# Sequence edits in a minibinder against BetU

The target is the secondary glycine betaine transporter BetU from Enterobacterales.

Target sequence: MRRDLTKRESLSMATIAPTAARNPIPWQRRLRNIAYLPKRSLVKRFMDDVIQPAMTLVQEELNKQGTISHISDTVEDRIRLEVDLGNELNFIYEVRLRGYSSPTFALAAMDNNEQQTEQHRYYRAEVYLKEGGQNYDVMGWNQEQLINDILDQYEKHLHFLHLVR

Starting binder sequence: SEAIEVARKLLSGESPSPSDLVDWLREELRRKGYSEEEVEAAAWDAMRIVYGADPDASVEEVVEDLRDPLELVDQ

Predicted starting complex, target first:
Amino acid sequence: MRRDLTKRESLSMATIAPTAARNPIPWQRRLRNIAYLPKRSLVKRFMDDVIQPAMTLVQEELNKQGTISHISDTVEDRIRLEVDLGNELNFIYEVRLRGYSSPTFALAAMDNNEQQTEQHRYYRAEVYLKEGGQNYDVMGWNQEQLINDILDQYEKHLHFLHLVR
Amino acid sequence: SEAIEVARKLLSGESPSPSDLVDWLREELRRKGYSEEEVEAAAWDAMRIVYGADPDASVEEVVEDLRDPLELVDQ
Repeated sequence: MRRDLTKRESLSMATIAPTAARNPIPWQRRLRNIAYLPKRSLVKRFMDDVIQPAMTLVQEELNKQGTISHISDTVEDRIRLEVDLGNELNFIYEVRLRGYSSPTFALAAMDNNEQQTEQHRYYRAEVYLKEGGQNYDVMGWNQEQLINDILDQYEKHLHFLHLVR
Repeated sequence: SEAIEVARKLLSGESPSPSDLVDWLREELRRKGYSEEEVEAAAWDAMRIVYGADPDASVEEVVEDLRDPLELVDQ
């Protein structure tokens, strides 16, 4: 049972501000969002709810227009769209669930670190393209943003193919 | 509030859509004239709440956690 409304009600009376001036989002909320370390389950749900459907829409449209493509998602931590242009020439757009360790490591290097190491991991949804070194975070994107990125990268790939023999 | 009812509707039923809720929030805040930085901060907060929620949490619990970003719509 939640019973914290009484305390909030007494505190919130002092914070009411006119809405006509459109209040900015409090810096405290921004700080909380910056400091938040996504759990694996959060990133997995985002990938299932946004990434998978966006790639499916692109794959279906490519196939409908006569370009062979498929999605490989048998590995739990990645979803890959591959467009068949020839084995070496295929376009590959892959989103990976990738884990990272917090560098707060050393401050917690006391004898109880082993259990806290798992509490200091965070996860991102990152795009990996065929050429390495181009991974970037897509957490929080919607389907349209991801579809547009797939198309942008596909267009770049096709332009590259036209420049090489 | 109206925003809370939209959130409850989008998070319940046969086909709950957390991504539609986050998108709806972006569009409403843009319509109210918030900057893109403010919109994305609120959207990120909402995304964190809906995708980070306990799998056993009720829709009402998630909607209550969303109160802060949803109240921006009503301002």

All structures and outcomes described here are model predictions, not experimental results.

## 1. R26T, G33D and E37M

Binder Arg26 hydrogen-bonds to the backbone of target Gly140, binder Glu37 forms a salt bridge with target Arg30, and binder Gly33 makes no steady contact. Together, the edits are predicted to reduce binding sharply. The mutant cannot be placed reliably, possibly because threonine is too short for the hydrogen bond and methionine has no charge.

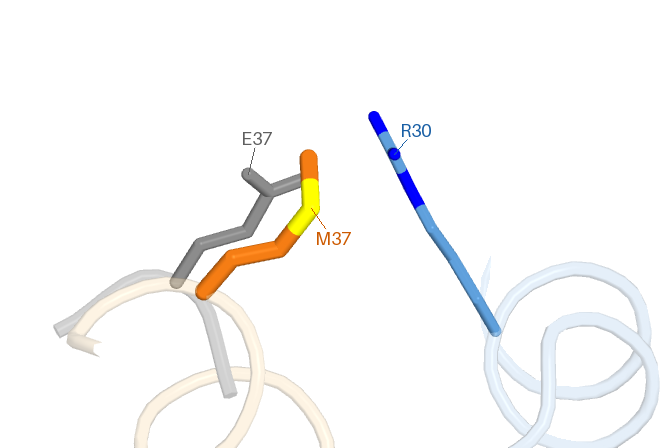
E37M beside target Arg30, with the old side chain gray, the new one orange and the target blue. Dashes in these pictures mark polar contacts in a single prediction; the text follows the consensus of the predictions, so the two can differ.

## 2. W44I

Trp44, on binder helix 3, rests against target Tyr36. W44I is a probable large impairment, with no dependable bound position. Isoleucine branches close to the backbone, which may suit this helical site poorly.

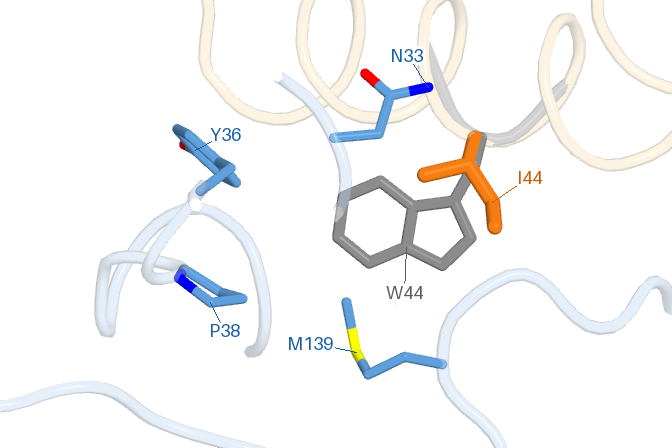
W44I with target Asn33, Tyr36, Pro38 and Met139.

## 3. Y34K and I49E

Binder loop residue Tyr34 grazes target Asn23, while binder Ile49 has no lasting contact. The computed verdict is strongly destabilizing for binding. No convincing complex emerges, and the sparse original contacts do not explain why.

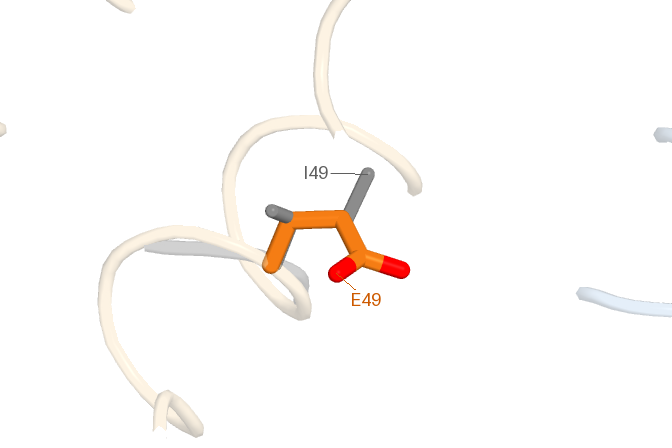
I49E, with no target residue near enough to draw.

## 4. P18I, Y34K and R48K

Binder Pro18 and Tyr34 brush target Asp49 and Asn23, respectively. Binder Arg48 lies against target Tyr36, near the like charge of target Arg32. The prediction is much weaker binding, without a settled pose. Y34K is shared with the previous mutant and may contribute, but neither mutant isolates it.

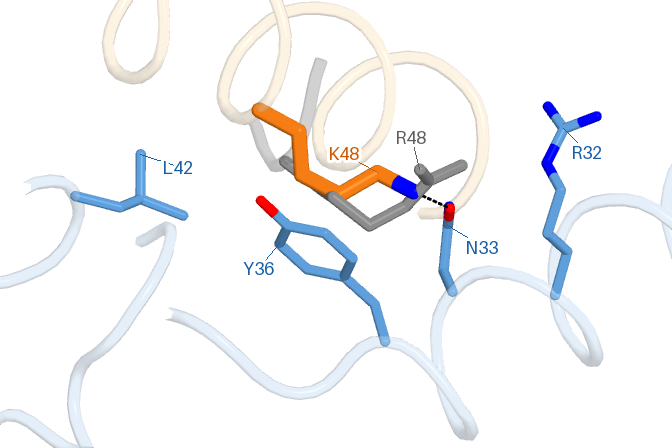
R48K with target Arg32, Asn33, Tyr36 and Leu42.

## 5. M47F

Met47, on binder helix 3, contacts target Met139 and Gly140. M47F is a probable improvement, and this mutant becomes the parent sequence. Phe47 keeps both contacts and adds target Leu42 and Phe46, although binder Ser19 loses its hydrogen bonds to target Asp49. The broad ring likely fills this largely hydrophobic patch better than flexible methionine does.

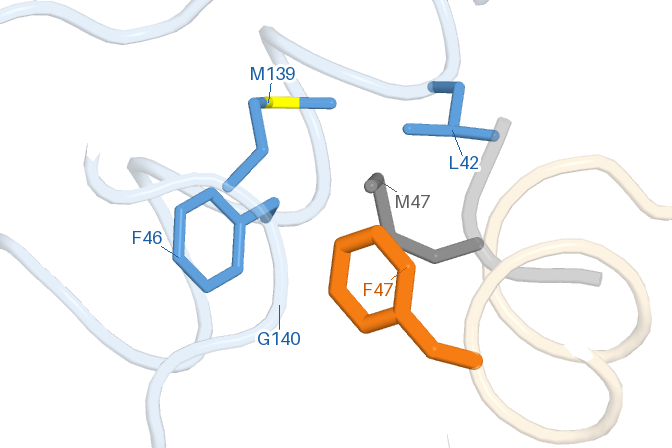
M47F with target Leu42, Phe46, Met139 and Gly140.

## 6. R67P

Arg67, on binder helix 4, has no steady partner on the target. The edit is modelled as highly destabilizing for binding and leaves the pose unresolved. Proline lacks a backbone amide hydrogen, so it may disrupt the helix.

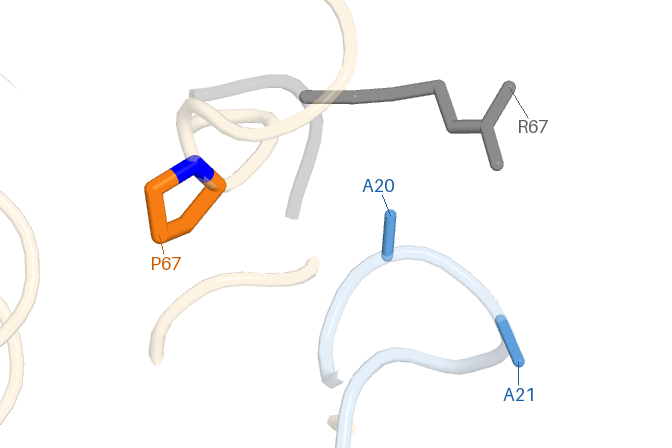
R67P near target Ala20 and Ala21.

## 7. E37Q and A41N

Binder Glu37 pairs with target Arg30. Binder Ala41 sits against target Arg29 and makes a backbone hydrogen bond to target Asn33. The edits are predicted to reduce binding. The binder shifts, and both new residues only skim those partners. Either the lost charge or the added bulk at a close contact could be responsible.

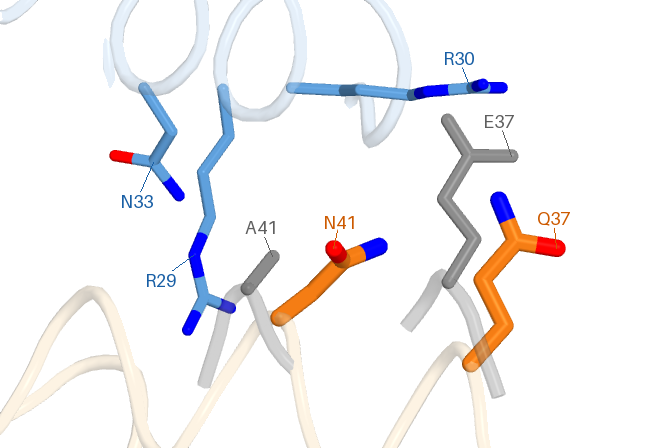
A41N and E37Q with target Arg29, Arg30 and Asn33.

## 8. E37W, W44L and D68E

In the parent sequence, Glu37 pairs with target Arg30, and Trp44 covers target Asn33, Tyr36 and Met139. Binder Asp68 lightly contacts target Asn23, Pro24 and Arg32. The combination probably makes little difference and is not kept.

Binder Trp37 lies against target Trp27 and Arg30, Leu44 only grazes target Asn33, and Glu68 forms a salt bridge with target Arg29. Binder Tyr34 and Glu38 gain hydrogen bonds to the target backbone at Asn23 and Ile25. These gains may offset the original packing and salt bridge that are lost.

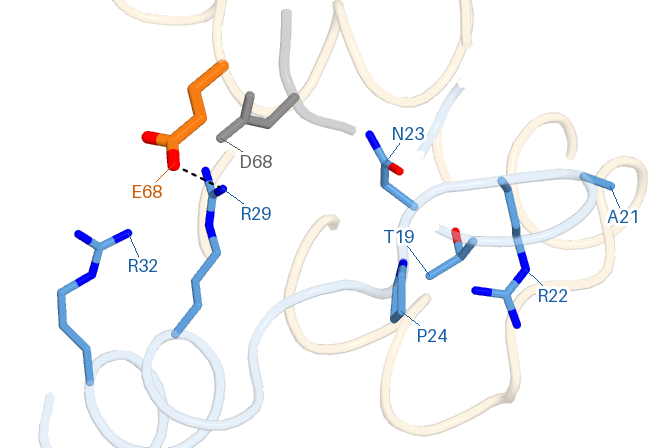
D68E with nearby target residues, including Asn23, Pro24, Arg29 and Arg32.

## 9. A42M and A53D

Binder Ala42 just reaches target Arg29, and Ala53, in a binder loop, has no stable contact. The computed verdict is roughly neutral for binding, so the parent sequence stays. The new methionine meets target Ile25 and Arg29, while the aspartate contacts target Lys39 and hydrogen-bonds to target Ser41. However, binder Asp45 loses its salt bridge with target Arg32, which may cancel the gains.

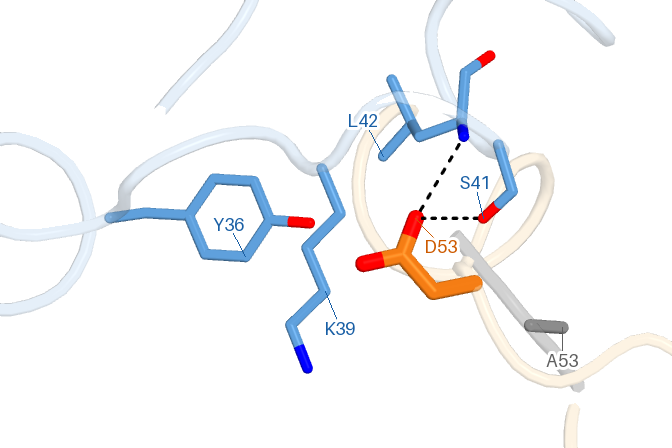
A53D with target Tyr36, Lys39, Ser41 and Leu42.

## 10. S19K and F47A

Binder Ser19 brushes target Asp49 and Val50, while binder Phe47 spans target Leu42, Phe46, Met139 and Gly140. Predicted binding falls steeply, and no reliable pose remains. Alanine would leave the hydrophobic patch largely uncovered, a plausible cause, though the lysine may also contribute.

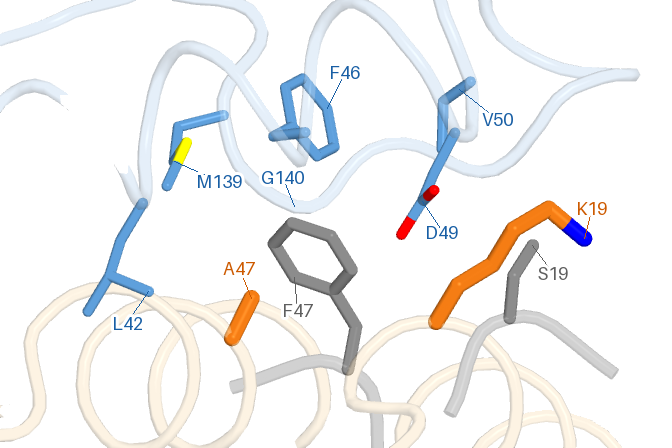
F47A and S19K with target Leu42, Phe46, Asp49, Val50, Met139 and Gly140.

## 11. E2P, D45E and F47H

Binder Glu2, in helix 1, has no steady contact. Binder Asp45 rests on target Arg29 and pairs with target Arg32, and binder Phe47 covers the hydrophobic patch. The mutant is a probable improvement and becomes the parent sequence.

Binder Glu45 forms salt bridges with both arginines, perhaps through its longer reach. His47 retains only target Phe46 and Gly140, and Pro2 gains no lasting contact. The close approach of like charges between binder Arg48 and target Arg32 also disappears. Better charge matching may explain the gain, but no single edit can be credited.

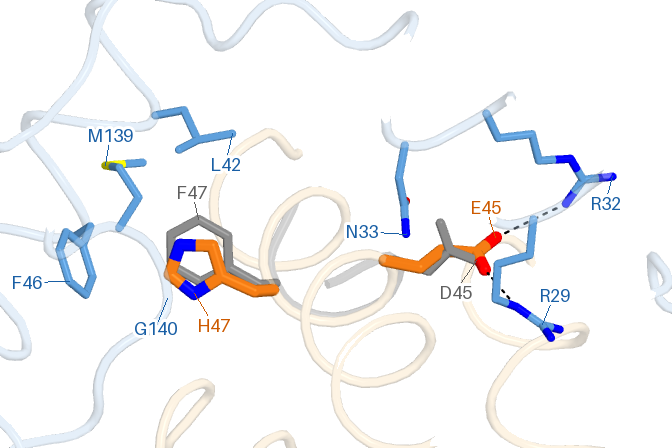
F47H and D45E with target Arg29, Arg32, Asn33, Leu42, Phe46, Met139 and Gly140.

## 12. P69V

Pro69, on binder helix 4, makes only glancing contact with target Arg29. The predicted verdict is severely destabilizing for binding, with no well-defined complex. So light a contact hardly explains this, and proline may instead set the local backbone shape.

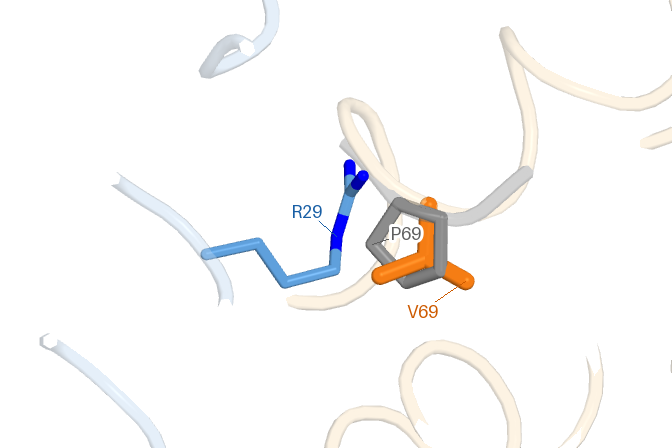
P69V beside target Arg29.

## 13. H47M

Binder His47 lies against target Phe46 and Gly140. H47M is predicted to weaken binding. Methionine touches target Met139 and Gly140 but misses Phe46. Binder Trp44 trades target Met139 and Gly140 for Tyr36, and binder Glu45 loses its packing against target Arg29. As with M47F, the comparison suggests that a ring reaching target Phe46 suits this site.

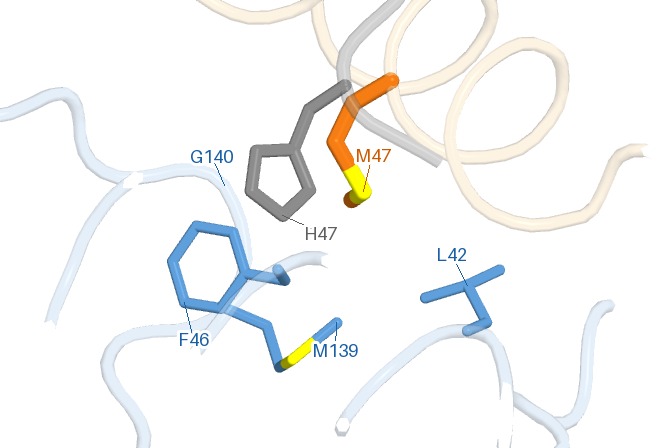
H47M with target Leu42, Phe46, Met139 and Gly140.

## 14. G52I and P55Y

Gly52, at the end of binder helix 3, skims target Tyr36, Leu42 and Arg45. Pro55, in the following loop, leans on the same arginine. The pair is a probable major impairment and gives no trustworthy placement. The larger side chains may crowd the target or distort the turn out of the helix.

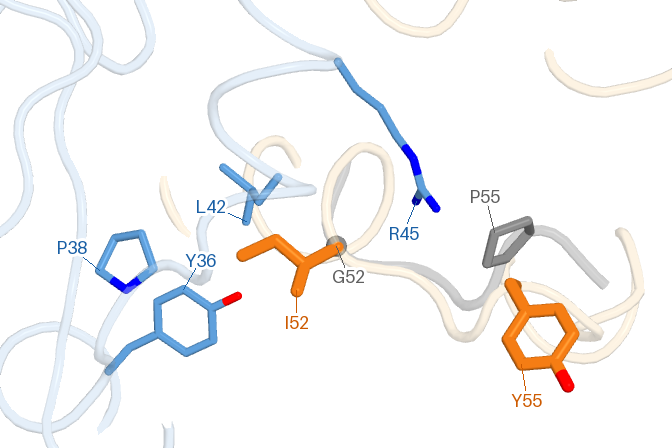
P55Y and G52I with target Tyr36, Pro38, Leu42 and Arg45.

## 15. H47D

The edit removes the binder ring that contacts target Phe46 and Gly140. It is computed to be strongly destabilizing for binding, and the mutant finds no clear pose. A short, charged carboxylate is likely costly to bury against this nonpolar surface.

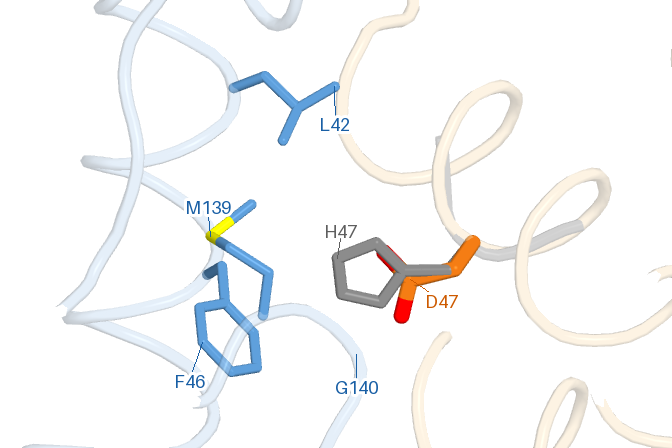
H47D with target Leu42, Phe46, Met139 and Gly140.

## 16. P69E

Glutamate replaces binder Pro69, which grazes target Arg29. The edit is predicted to reduce binding greatly. No reliable complex forms, despite the opposite charge nearby. That valine and glutamate fare alike supports a structural role for the proline.

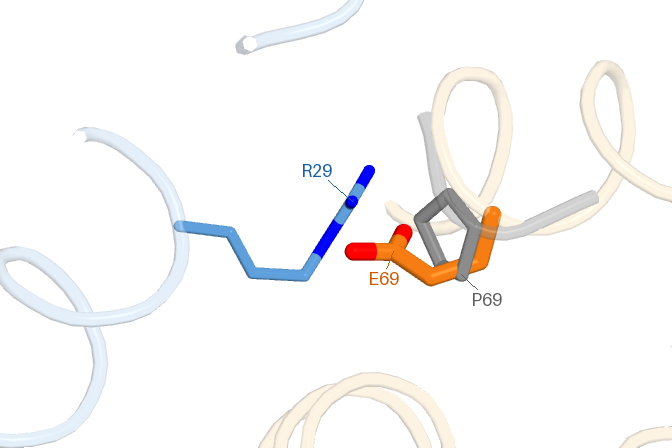
P69E beside target Arg29.

## 17. H47F and R48M

Binder His47 contacts target Phe46 and Gly140, while binder Arg48 hydrogen-bonds to target Asn33 and rests on target Tyr36. The mutant is a probable improvement and becomes the parent sequence.

Phe47 again spans target Leu42, Phe46, Met139 and Gly140, and Met48 lies across target Tyr36, Pro38 and Leu42. The hydrogen bond is lost, as is the packing of binder Trp44 against target Gly140. Broader hydrophobic coverage likely outweighs these losses, although the two edits' contributions cannot be separated.

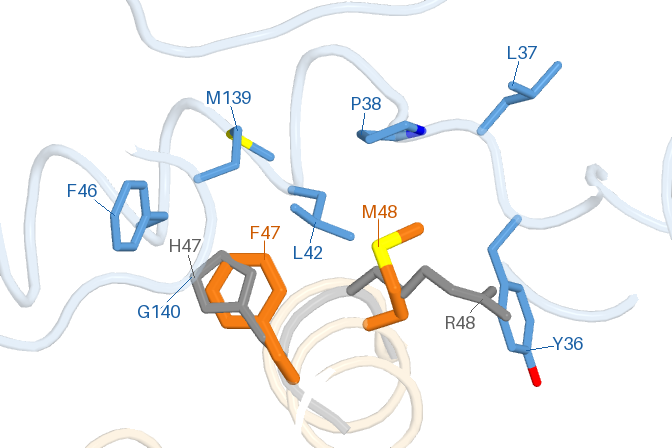
H47F and R48M with target Tyr36, Leu37, Pro38, Leu42, Phe46, Met139 and Gly140.

## Final design and target preferences

Mutant 17 is the best design overall and is predicted to bind far better than the starting sequence. Its net edits are E2P, D45E, M47F and R48M.

Final binder sequence: SPAIEVARKLLSGESPSPSDLVDWLREELRRKGYSEEEVEAAAWEAFMIVYGADPDASVEEVVEDLRDPLELVDQ

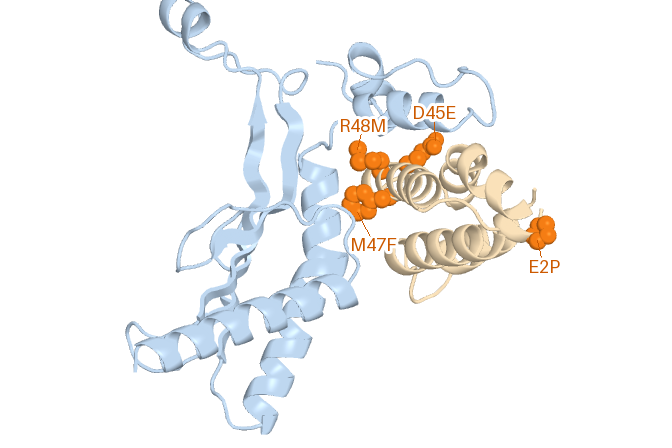
The final complex, with the target pale blue, the binder pale orange and side chains that differ from the start as orange spheres.

The predictions favor an interface carried by binder helix 3. The clearest preference is for a ring at position 47 that reaches target Phe46, since phenylalanine and histidine each outperform methionine. In the best design, nonpolar Met48 and aromatic Trp44 extend the packing. Binder Tyr51, never edited, covers target Leu42, Arg45 and Phe46 and hydrogen-bonds to target Asp49.

Around this core, the favored design pairs acidic side chains with target arginines: Glu45 with Arg29 and Arg32, Asp65 with Arg8, and Asp68 with Arg32. Binder Asp23 and Arg26 hydrogen-bond to target Asn142 and Gly140, respectively. None of these polar contacts is tested alone.

The predictions disfavor aspartate at binder position 47, isoleucine at 44, proline at 67, and valine or glutamate in place of Pro69. With less certainty, mutants carrying several edits also argue against alanine at 47, lysine at 34, and larger side chains in place of binder Ala41 or Gly52.